User: An exposed phenylalanine sits on a strand of the target, a Surface-adhesin protein E-like domain-containing protein from unclassified Betaproteobacteria. How does this nanobody meet it?

Target: MKLIYFCCLLVFYSKAFAEWRQITKDDEKIYFVESNFIVPHLNDRRMAKELHELRNISEDGVTSLRIRSEFNCKMKETRILAMDKVAGEMGVGKIISFQEEPSEWESINNDKSRNEVLNFVCSK

Starting nanobody: EVQLVESGGGLVQTGDSLRLSCAASGSIISTSSSAWFRQAPGKQRELVARVSKSGSTDYADFAKVRFTISRDTAKQTVYLQMSSLRPEDTAVYYCAVSYRGTTYWGQGTQVTVSS

The two are predicted to dock like this:
Amino acid sequence: MKLIYFCCLLVFYSKAFAEWRQITKDDEKIYFVESNFIVPHLNDRRMAKELHELRNISEDGVTSLRIRSEFNCKMKETRILAMDKVAGEMGVGKIISFQEEPSEWESINNDKSRNEVLNFVCSK
Amino acid sequence: EVQLVESGGGLVQTGDSLRLSCAASGSIISTSSSAWFRQAPGKQRELVARVSKSGSTDYADFAKVRFTISRDTAKQTVYLQMSSLRPEDTAVYYCAVSYRGTTYWGQGTQVTVSS
């Protein structure tokens, strides 16, 4: 009984870890979303956690961006709620800059990669 | 115009405590997120601690036990209390504020910890 209970707890514990799902890529970035934390809102909005893996390290040493975003699914707009610039792959490493105030809303109709991310987030 | 002025750095000995201050122009501290970063010569800049607009704090692993970020909104000042200082804490410490979608930086204050 106790051994079985312990094994079940270990399985549930490991399944609680966040998962990054690759959505798309372009010449500059690979785009990920944490699909288990997409939060719907009443006005056709979604909050989501994004990860952008940069194909080339920036001059200041940034290799990835951890982003908390809001999507307006009706208007096809997005804005950044918070962002960390990270010196490390997949959002793991030293934070070398940050932003924590919402940006202005931005239309994404002209950006193929960002539209693919919006379509995934808004399908949930 | 946002201006940030750090002070409180200096030369101290291993084990000492030091409090850094960041004075902000206007009334921006109460409506923004604030942070302390550090950069040692030849090293990547790194977050030390941050405090959100609502007062929630976040610390780098090396700082969780030894450093405390706080703010005084009446004085529009952000503090970093550092204790049990070590030679590896030697760096220029920068105040940063995220205000209305833009990140502003002070010019930095030098902290040097001798053995």
């Amino acid at each position: 009984m106790k051994l079985i209970y312990f094994c079940c707890l270990l399985v549930f514990y490991s399944k609680a870890f966040a998962e990054w799902r690759q959505i798309t890529k372009d010449d500059e970035k690979i785009y990920f979303v944490e699909s288990n934390f997409i939060v719907p809102h009443l006005n056709d909005r979604r909050m989501a956690k994004e990860l952008h893996e940069l194909r080339n390290i920036s001059e200041d040493g940034v290799t990835s961006l951890r982003i908390r975003s809001e999507f307006n699914c009706k208007m096809k707009e997005t804005r950044i709620l918070a962002m960390d610039k990270v010196a490390g792959e997949m959002g793991v490493g030293k934070i070398i800059s940050f932003q924590e105030e919402p940006s202005e809303w931005e239309s994404i109709n002209n950006d193929k990669s960002r539209n693919e991310v919006l379509n995934f987030v808004c399908s949930k | 115009e946002v201006q940030l002025v750090e002070s409180g750095g200096g030369l101290v000995q291993t084990g000492d405590s030091l409090r850094l201050s960041c004075a902000a122009s206007g009334s921006i501290i109460s409506t923004s997120s604030s942070a302390w970063f550090r950069q040692a010569p030849g090293k990547q800049r790194e977050l030390v601690a941050r405090v959100s607009k609502s007062g929630s704090t976040d610390y780098a692993d090396f700082a969780k036990v030894r450093f405390t970020i706080s703010r005084d909104t009446a004085k529009q000042t952000v503090y970093l209390q550092m204790s049990s200082l070590r030679p590896e804490d030697t760096a220029v410490y920068y105040c940063a504020v995220s205000y209305r979608g833009t990140t502003y930086w002070g010019q930095g204050t030098q902290v040097t910890v001798s053995s």

Reply: With each chain numbered sequentially, binder Ser33, Ala35, Phe37 and Ser98 surround that ring, target Phe98. The framework lies along target Lys94 to Ser97, while binder Arg50 forms salt bridges with target Asp84 and Glu100. Every structure and outcome here is computed, and none is measured.

User: Would Thr31→Ser in CDR1 hurt the binder's grip?

Reply: No, predicted binding holds steady. Either residue only grazes target Glu101, so the lost methyl group probably contributes little. The starting design remains the current lead.

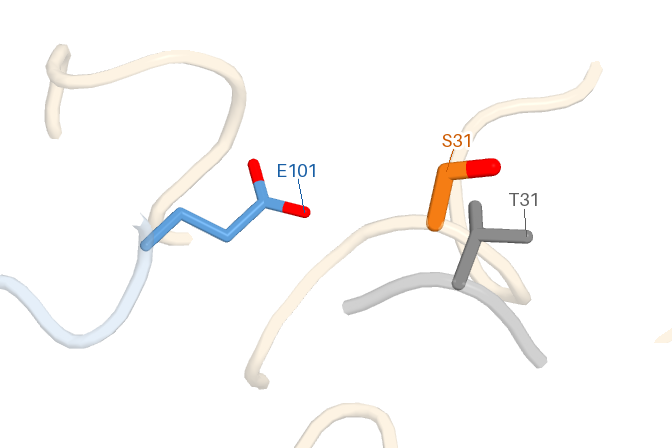
Thr31→Ser beside target Glu101, with the old side chain gray, the new one orange and the target blue. Here and below, any dashes link polar atoms that lie close in one sampled model; the text follows the consensus of the predictions, so the two can differ.

User: Is Ser33→Lys/Lys53→His a stronger binder than the current lead?

Reply: No, it is predicted to be far weaker. In the lead, Ser33 in CDR1 rests against target Phe98 and hydrogen-bonds to Glu100, while Lys53 in CDR2 brushes target Glu101. The mutant has no reliable placement. A long lysine may crowd position 33, but the two mutations cannot be separated.

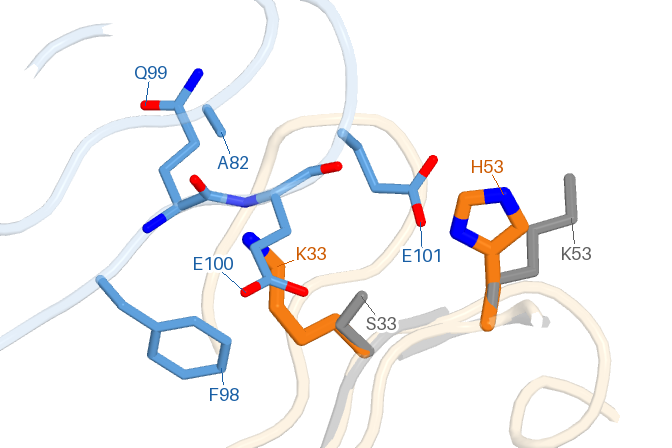
Ser33→Lys/Lys53→His laid onto the lead's pose, near target Phe98, Glu100 and Glu101.

User: Is Arg100→Tyr in CDR3 likely to make the binder stickier?

Reply: No, it is likely unchanged in the predictions, and the lead stays. Arginine and tyrosine both merely skim target Glu101, which suggests the positive charge does little here.

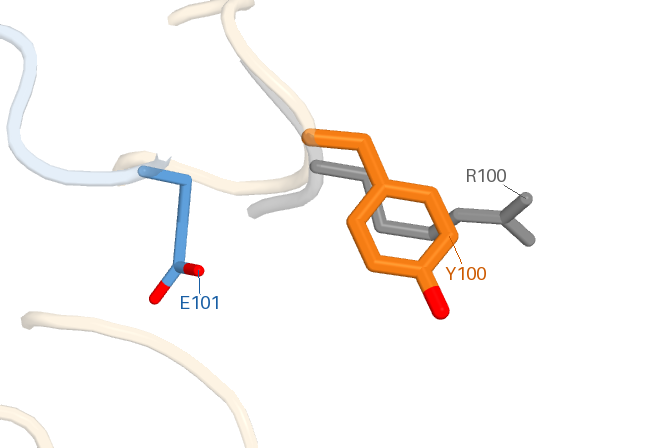
Arg100→Tyr beside target Glu101.

User: Does Ser33→Val reduce affinity?

Reply: Yes, predicted affinity falls sharply. Valine replaces the hydroxyl that bonds to target Glu100 with a branched, nonpolar group, and no convincing pose emerges. That spot beside a carboxylate seems to suit a small hydrogen-bond donor.

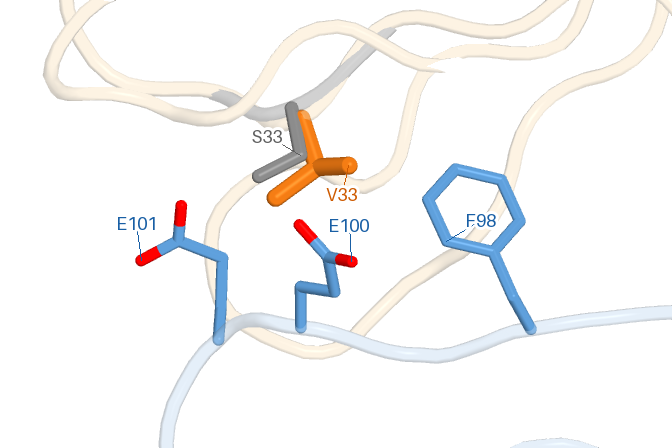
Ser33→Val laid onto the lead's pose, near target Phe98, Glu100 and Glu101.

User: Would Tyr99→Ile/Gly101→Leu in CDR3 hurt the grip?

Reply: Yes, it is expected to weaken binding. Position 99 hardly reaches target Glu101 before or after. Leucine trades glycine's faint contacts with target Gln99 and Glu101 for packing against Ser103. Greasy side chains may suit this polar loop poorly, though either mutation could be responsible.

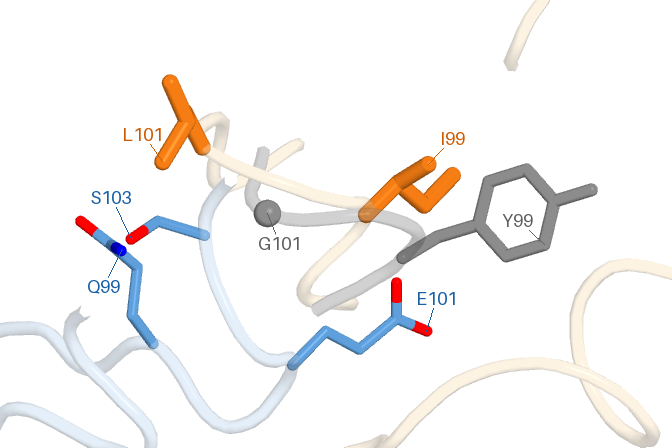
Tyr99→Ile/Gly101→Leu near target Gln99, Glu101 and Ser103.

User: Is Arg50→Ile/Arg100→Gly stronger than the current lead?

Reply: No, it is computed to be much weaker, with no dependable pose. Isoleucine cannot replace the salt bridges from Arg50 in CDR2 to target Asp84 and Glu100. Binder Arg100 has only a glancing contact, so position 50 is the likelier cause, although glycine could also loosen CDR3.

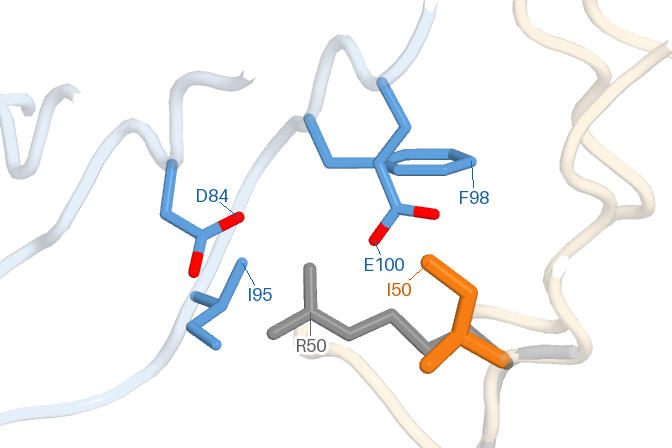
Arg50→Ile laid onto the lead's pose, near target Asp84, Ile95, Phe98 and Glu100.

User: Is Ser54→Asp/Ser98→Asn/Thr102→Arg likely to make it stickier?

Reply: Yes, it is predicted to be stickier, and it becomes the current lead. Ser98 in CDR3 bonds to the backbone of target Glu100, whereas asparagine's amide reaches the backbone of both Phe98 and Glu100, still packing against Phe98 and Gln99. Position 54 makes no lasting contact either way, and Arg102 just brushes target Gln99.

Elsewhere, binder Arg50 settles against target Phe98, Ser52 bonds to target Glu100 and the Gly101 backbone bonds to target Gln99, while Trp105 leaves target Ser97. Asparagine is a plausible contributor, but its effect is not isolated.

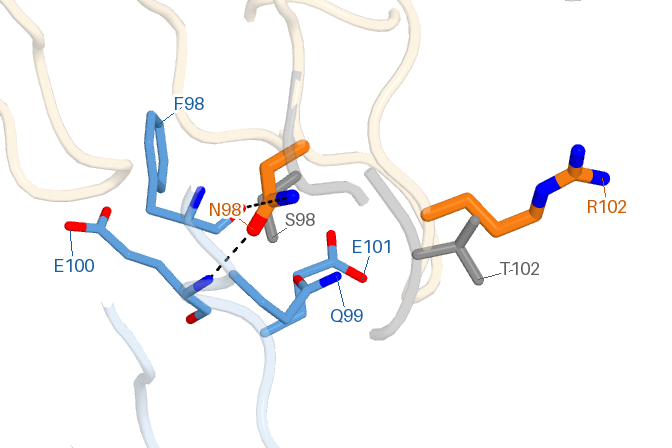
Ser98→Asn and Thr102→Arg near target Phe98, Gln99, Glu100 and Glu101.

User: Does Ser52→Ala/Asn98→His reduce affinity?

Reply: Yes, modelled affinity drops steeply. Alanine in CDR2 lacks the hydroxyl that bonds to target Glu100, and histidine's ring may not fit where asparagine meets the target backbone. The complex is too uncertain to tell which matters more.

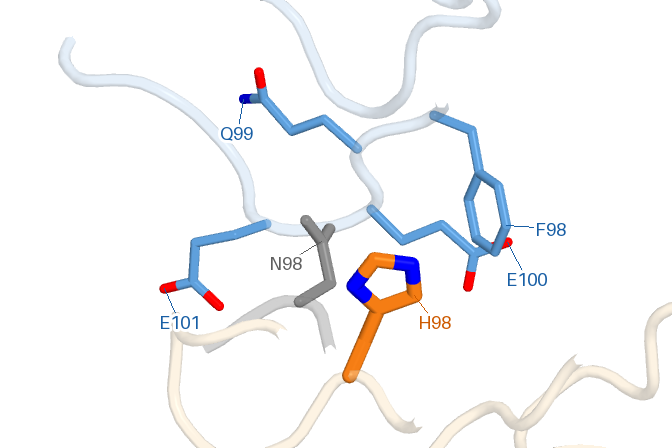
Asn98→His near target Phe98, Gln99, Glu100 and Glu101.

User: Would Gly101→Gln hurt the grip?

Reply: No, it is predicted to improve it, making this mutant the current lead. The binder's backbone keeps its hydrogen bond to target Gln99 and adds one to Glu101, while the new side chain bonds to the backbone of target Glu101 and Pro102. An amide can satisfy exposed backbone groups as the earlier leucine cannot, which may explain the gain.

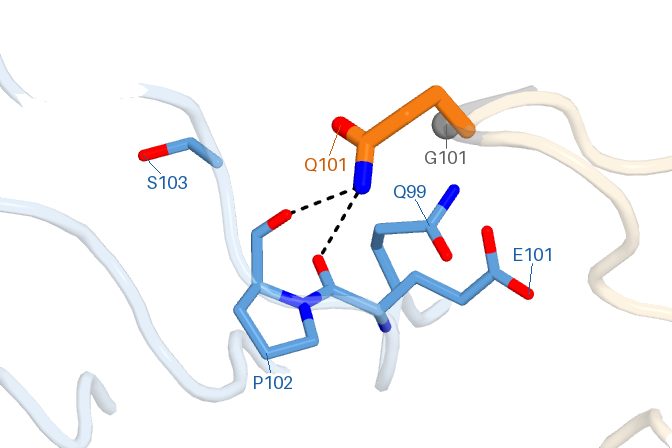
Gly101→Gln near target Gln99, Glu101, Pro102 and Ser103.

User: On this background, is Ser33→Val stronger than the current lead?

Reply: No, it is predicted to be weaker. Here valine packs against target Phe98 and Glu100, but serine's hydrogen bond to Glu100 disappears, as does the one from binder Thr103 to the target Phe98 backbone. Nonpolar contact apparently fails to repay those losses.

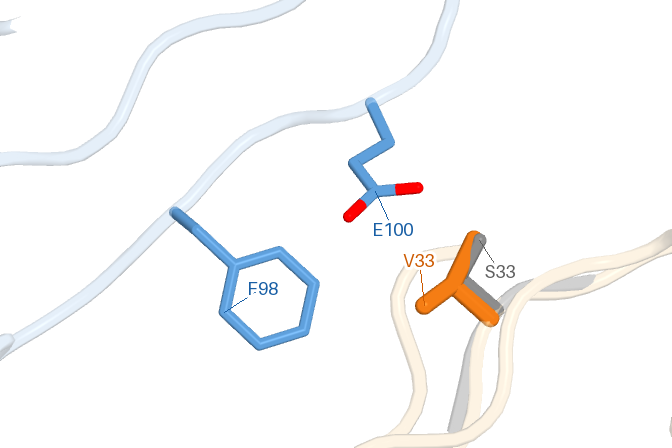
Ser33→Val beside target Phe98 and Glu100.

User: Is Arg50→Phe/Asn98→His likely to make it stickier?

Reply: No, it is likely far less sticky, according to the predictions. Arginine's bridges to target Asp84 and Glu100 vanish along with asparagine's backbone bonds, and the binder adopts another pose. Phe50 lies against target Phe37 and Val39, and His98 against target Pro40 and Lys124, bonding to the latter's backbone. The move probably reflects lost anchoring at the original site.

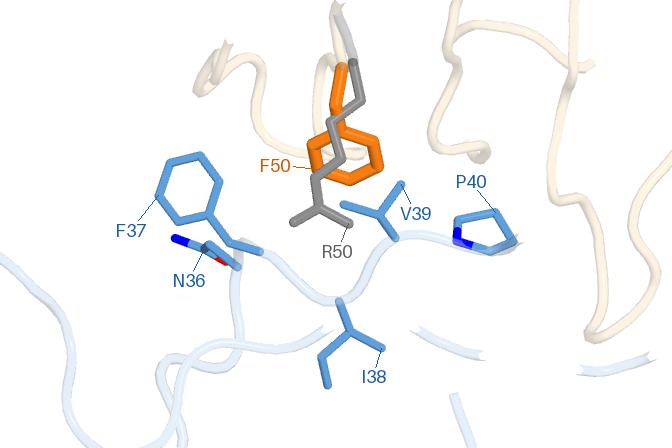
Arg50→Phe near target Phe37 and Val39, with the old binder laid onto the new pose.

User: Does Ser52→Tyr/Lys53→Arg/Asn98→Gln reduce affinity?

Reply: Yes, computed affinity decreases greatly, and no trustworthy pose remains. In the lead, Ser52 bonds to target Glu100, Lys53 forms a salt bridge with target Glu101, and Asn98 holds the target backbone. Arginine keeps the charge, but tyrosine adds bulk and glutamine extends the amide by one carbon. Any of them could spoil the fit.

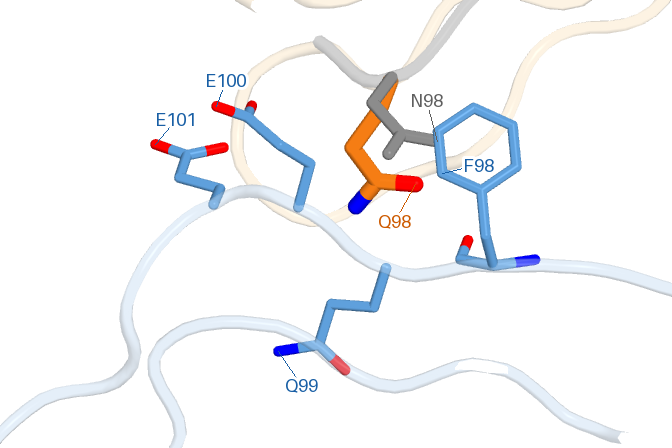
Asn98→Gln near target Phe98, Gln99, Glu100 and Glu101.

User: Would Ser30→Gly/Ser52→Arg hurt the grip?

Reply: No, predicted binding improves, and both mutations join the current lead. Arg52 replaces serine's hydrogen bond to target Glu100 with a salt bridge and packing. Position 30 stays clear of the target, but nearby Ser32 now touches and bonds to target Glu101, and Ser33 packs against target Phe98. Either the added charge or a more flexible CDR1 could contribute.

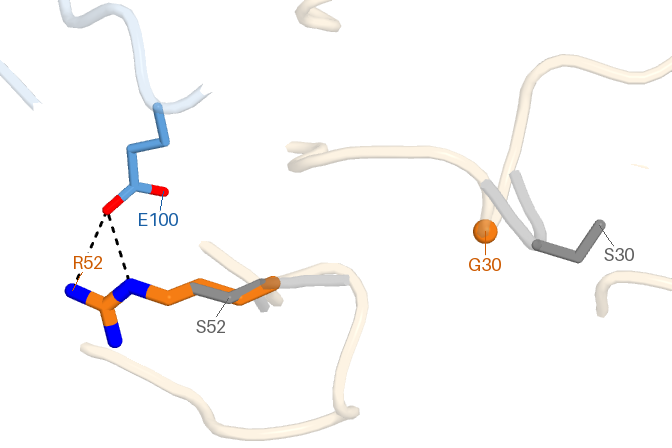
Ser30→Gly/Ser52→Arg with target Glu100.

User: Is Asn98→Phe stronger than the current lead?

Reply: No, it is expected to be far weaker. The ring packs against target Gln99, Glu100 and Glu101 but cannot make asparagine's hydrogen bonds to the backbone. Binder Ser32 also loses its bond to target Glu101, and Gln101 loses bonds to target Gln99 and the Glu101 backbone. This single mutation suggests that a compact polar residue here supports the surrounding network.

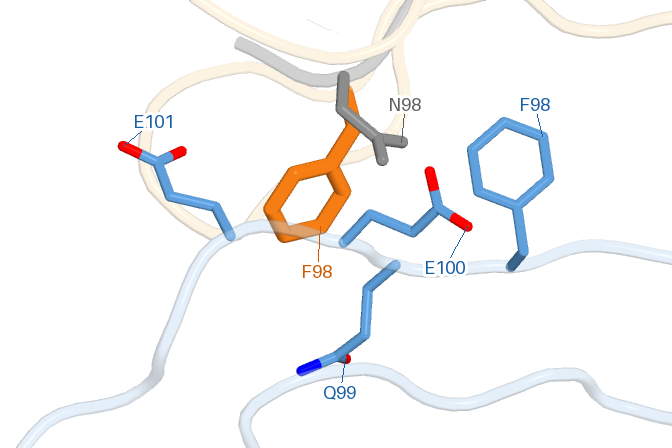
Asn98→Phe near target Phe98, Gln99, Glu100 and Glu101.

User: Is Arg52→Ser likely to make it stickier?

Reply: No, predicted binding is about the same, so the lead keeps arginine. Serine offers target Glu100 a hydrogen bond in place of the salt bridge, and binder Arg50 stops packing against that glutamate. The charge at 52 thus seems dispensable. Gly30 may have contributed to the earlier gain, though it has no direct contact to explain that.

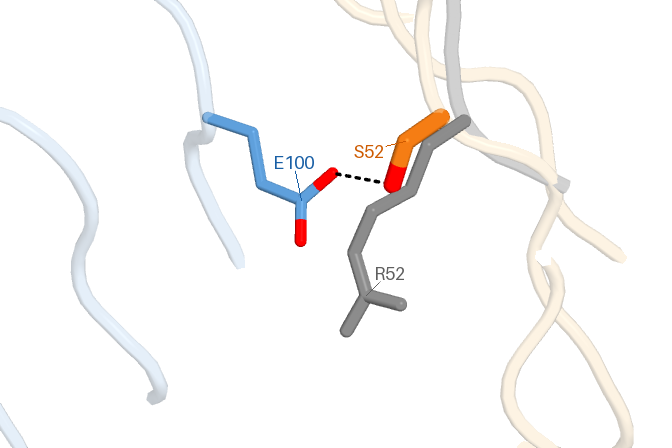
Arg52→Ser beside target Glu100.

User: Does Arg50→Tyr/Arg52→Trp/Thr103→Val reduce affinity?

Reply: Yes, predicted affinity falls a long way, leaving no credible pose. Aromatic rings replace both arginines that pair with target Glu100, and the bridge from Arg50 to target Asp84 goes too. Valine in CDR3 lacks the hydroxyl that bonds to the target Phe98 backbone. These combined polar losses probably explain the decline.

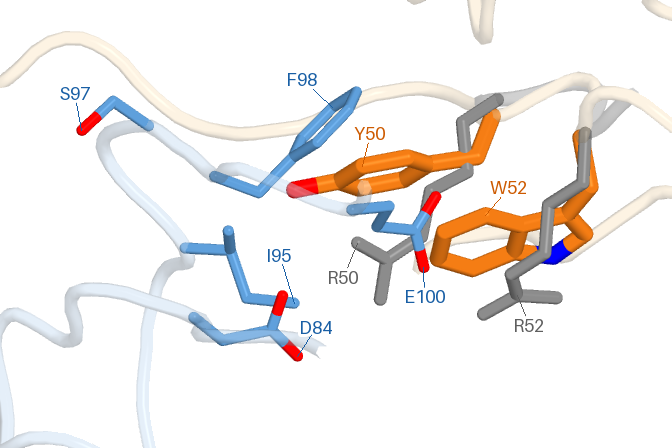
Arg50→Tyr and Arg52→Trp laid onto the lead's pose, near target Asp84, Phe98 and Glu100.

User: Which design is best overall?

Reply: The one carrying Ser30→Gly/Ser52→Arg/Ser54→Asp/Ser98→Asn/Gly101→Gln/Thr102→Arg. It is predicted to bind far better than the start, with a confidently modelled interface.

Final nanobody: EVQLVESGGGLVQTGDSLRLSCAASGSIIGTSSSAWFRQAPGKQRELVARVRKDGSTDYADFAKVRFTISRDTAKQTVYLQMSSLRPEDTAVYYCAVNYRQRTYWGQGTQVTVSS

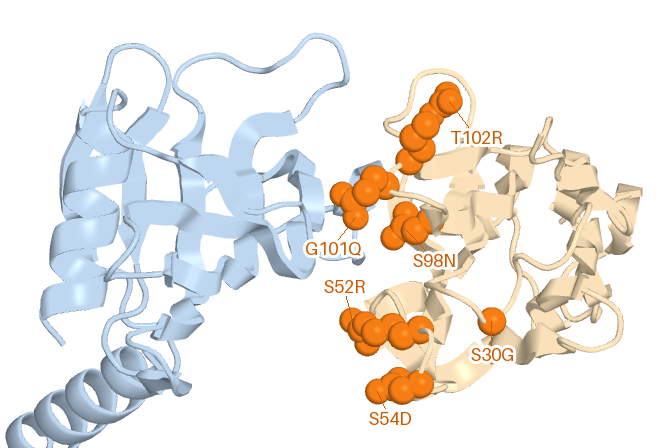
The final complex, with the target pale blue, the binder pale orange and side chains that differ from the start as orange spheres.

User: What does this target want from a binder?

Reply: The predictions favor packing along its strand and well-placed polar groups at the adjoining acidic loop. Binder Ala35, Phe37 and Leu47 cover target Ile95 to Phe98, and Gln44, Arg45 and Leu47 add hydrogen bonds to the target backbone, though none of these is varied here.

On the binder, the predictions favor arginine at 50 for target Asp84 and Glu100, a small hydroxyl at 33, and serine or arginine at 52 to engage target Glu100. In CDR3, they favor asparagine at 98 and glutamine at 101, whose amides reach the target backbone. Positions 31 and 100 each tolerate a single swap.

They disfavor valine at 33 and phenylalanine at 98. Mutants with other residues larger than asparagine at 98, without Arg50, or with aromatics at 52 also fare badly, although those mutations always come with others. The recurring thing to avoid is trading a hydrogen bond or salt bridge for nonpolar bulk.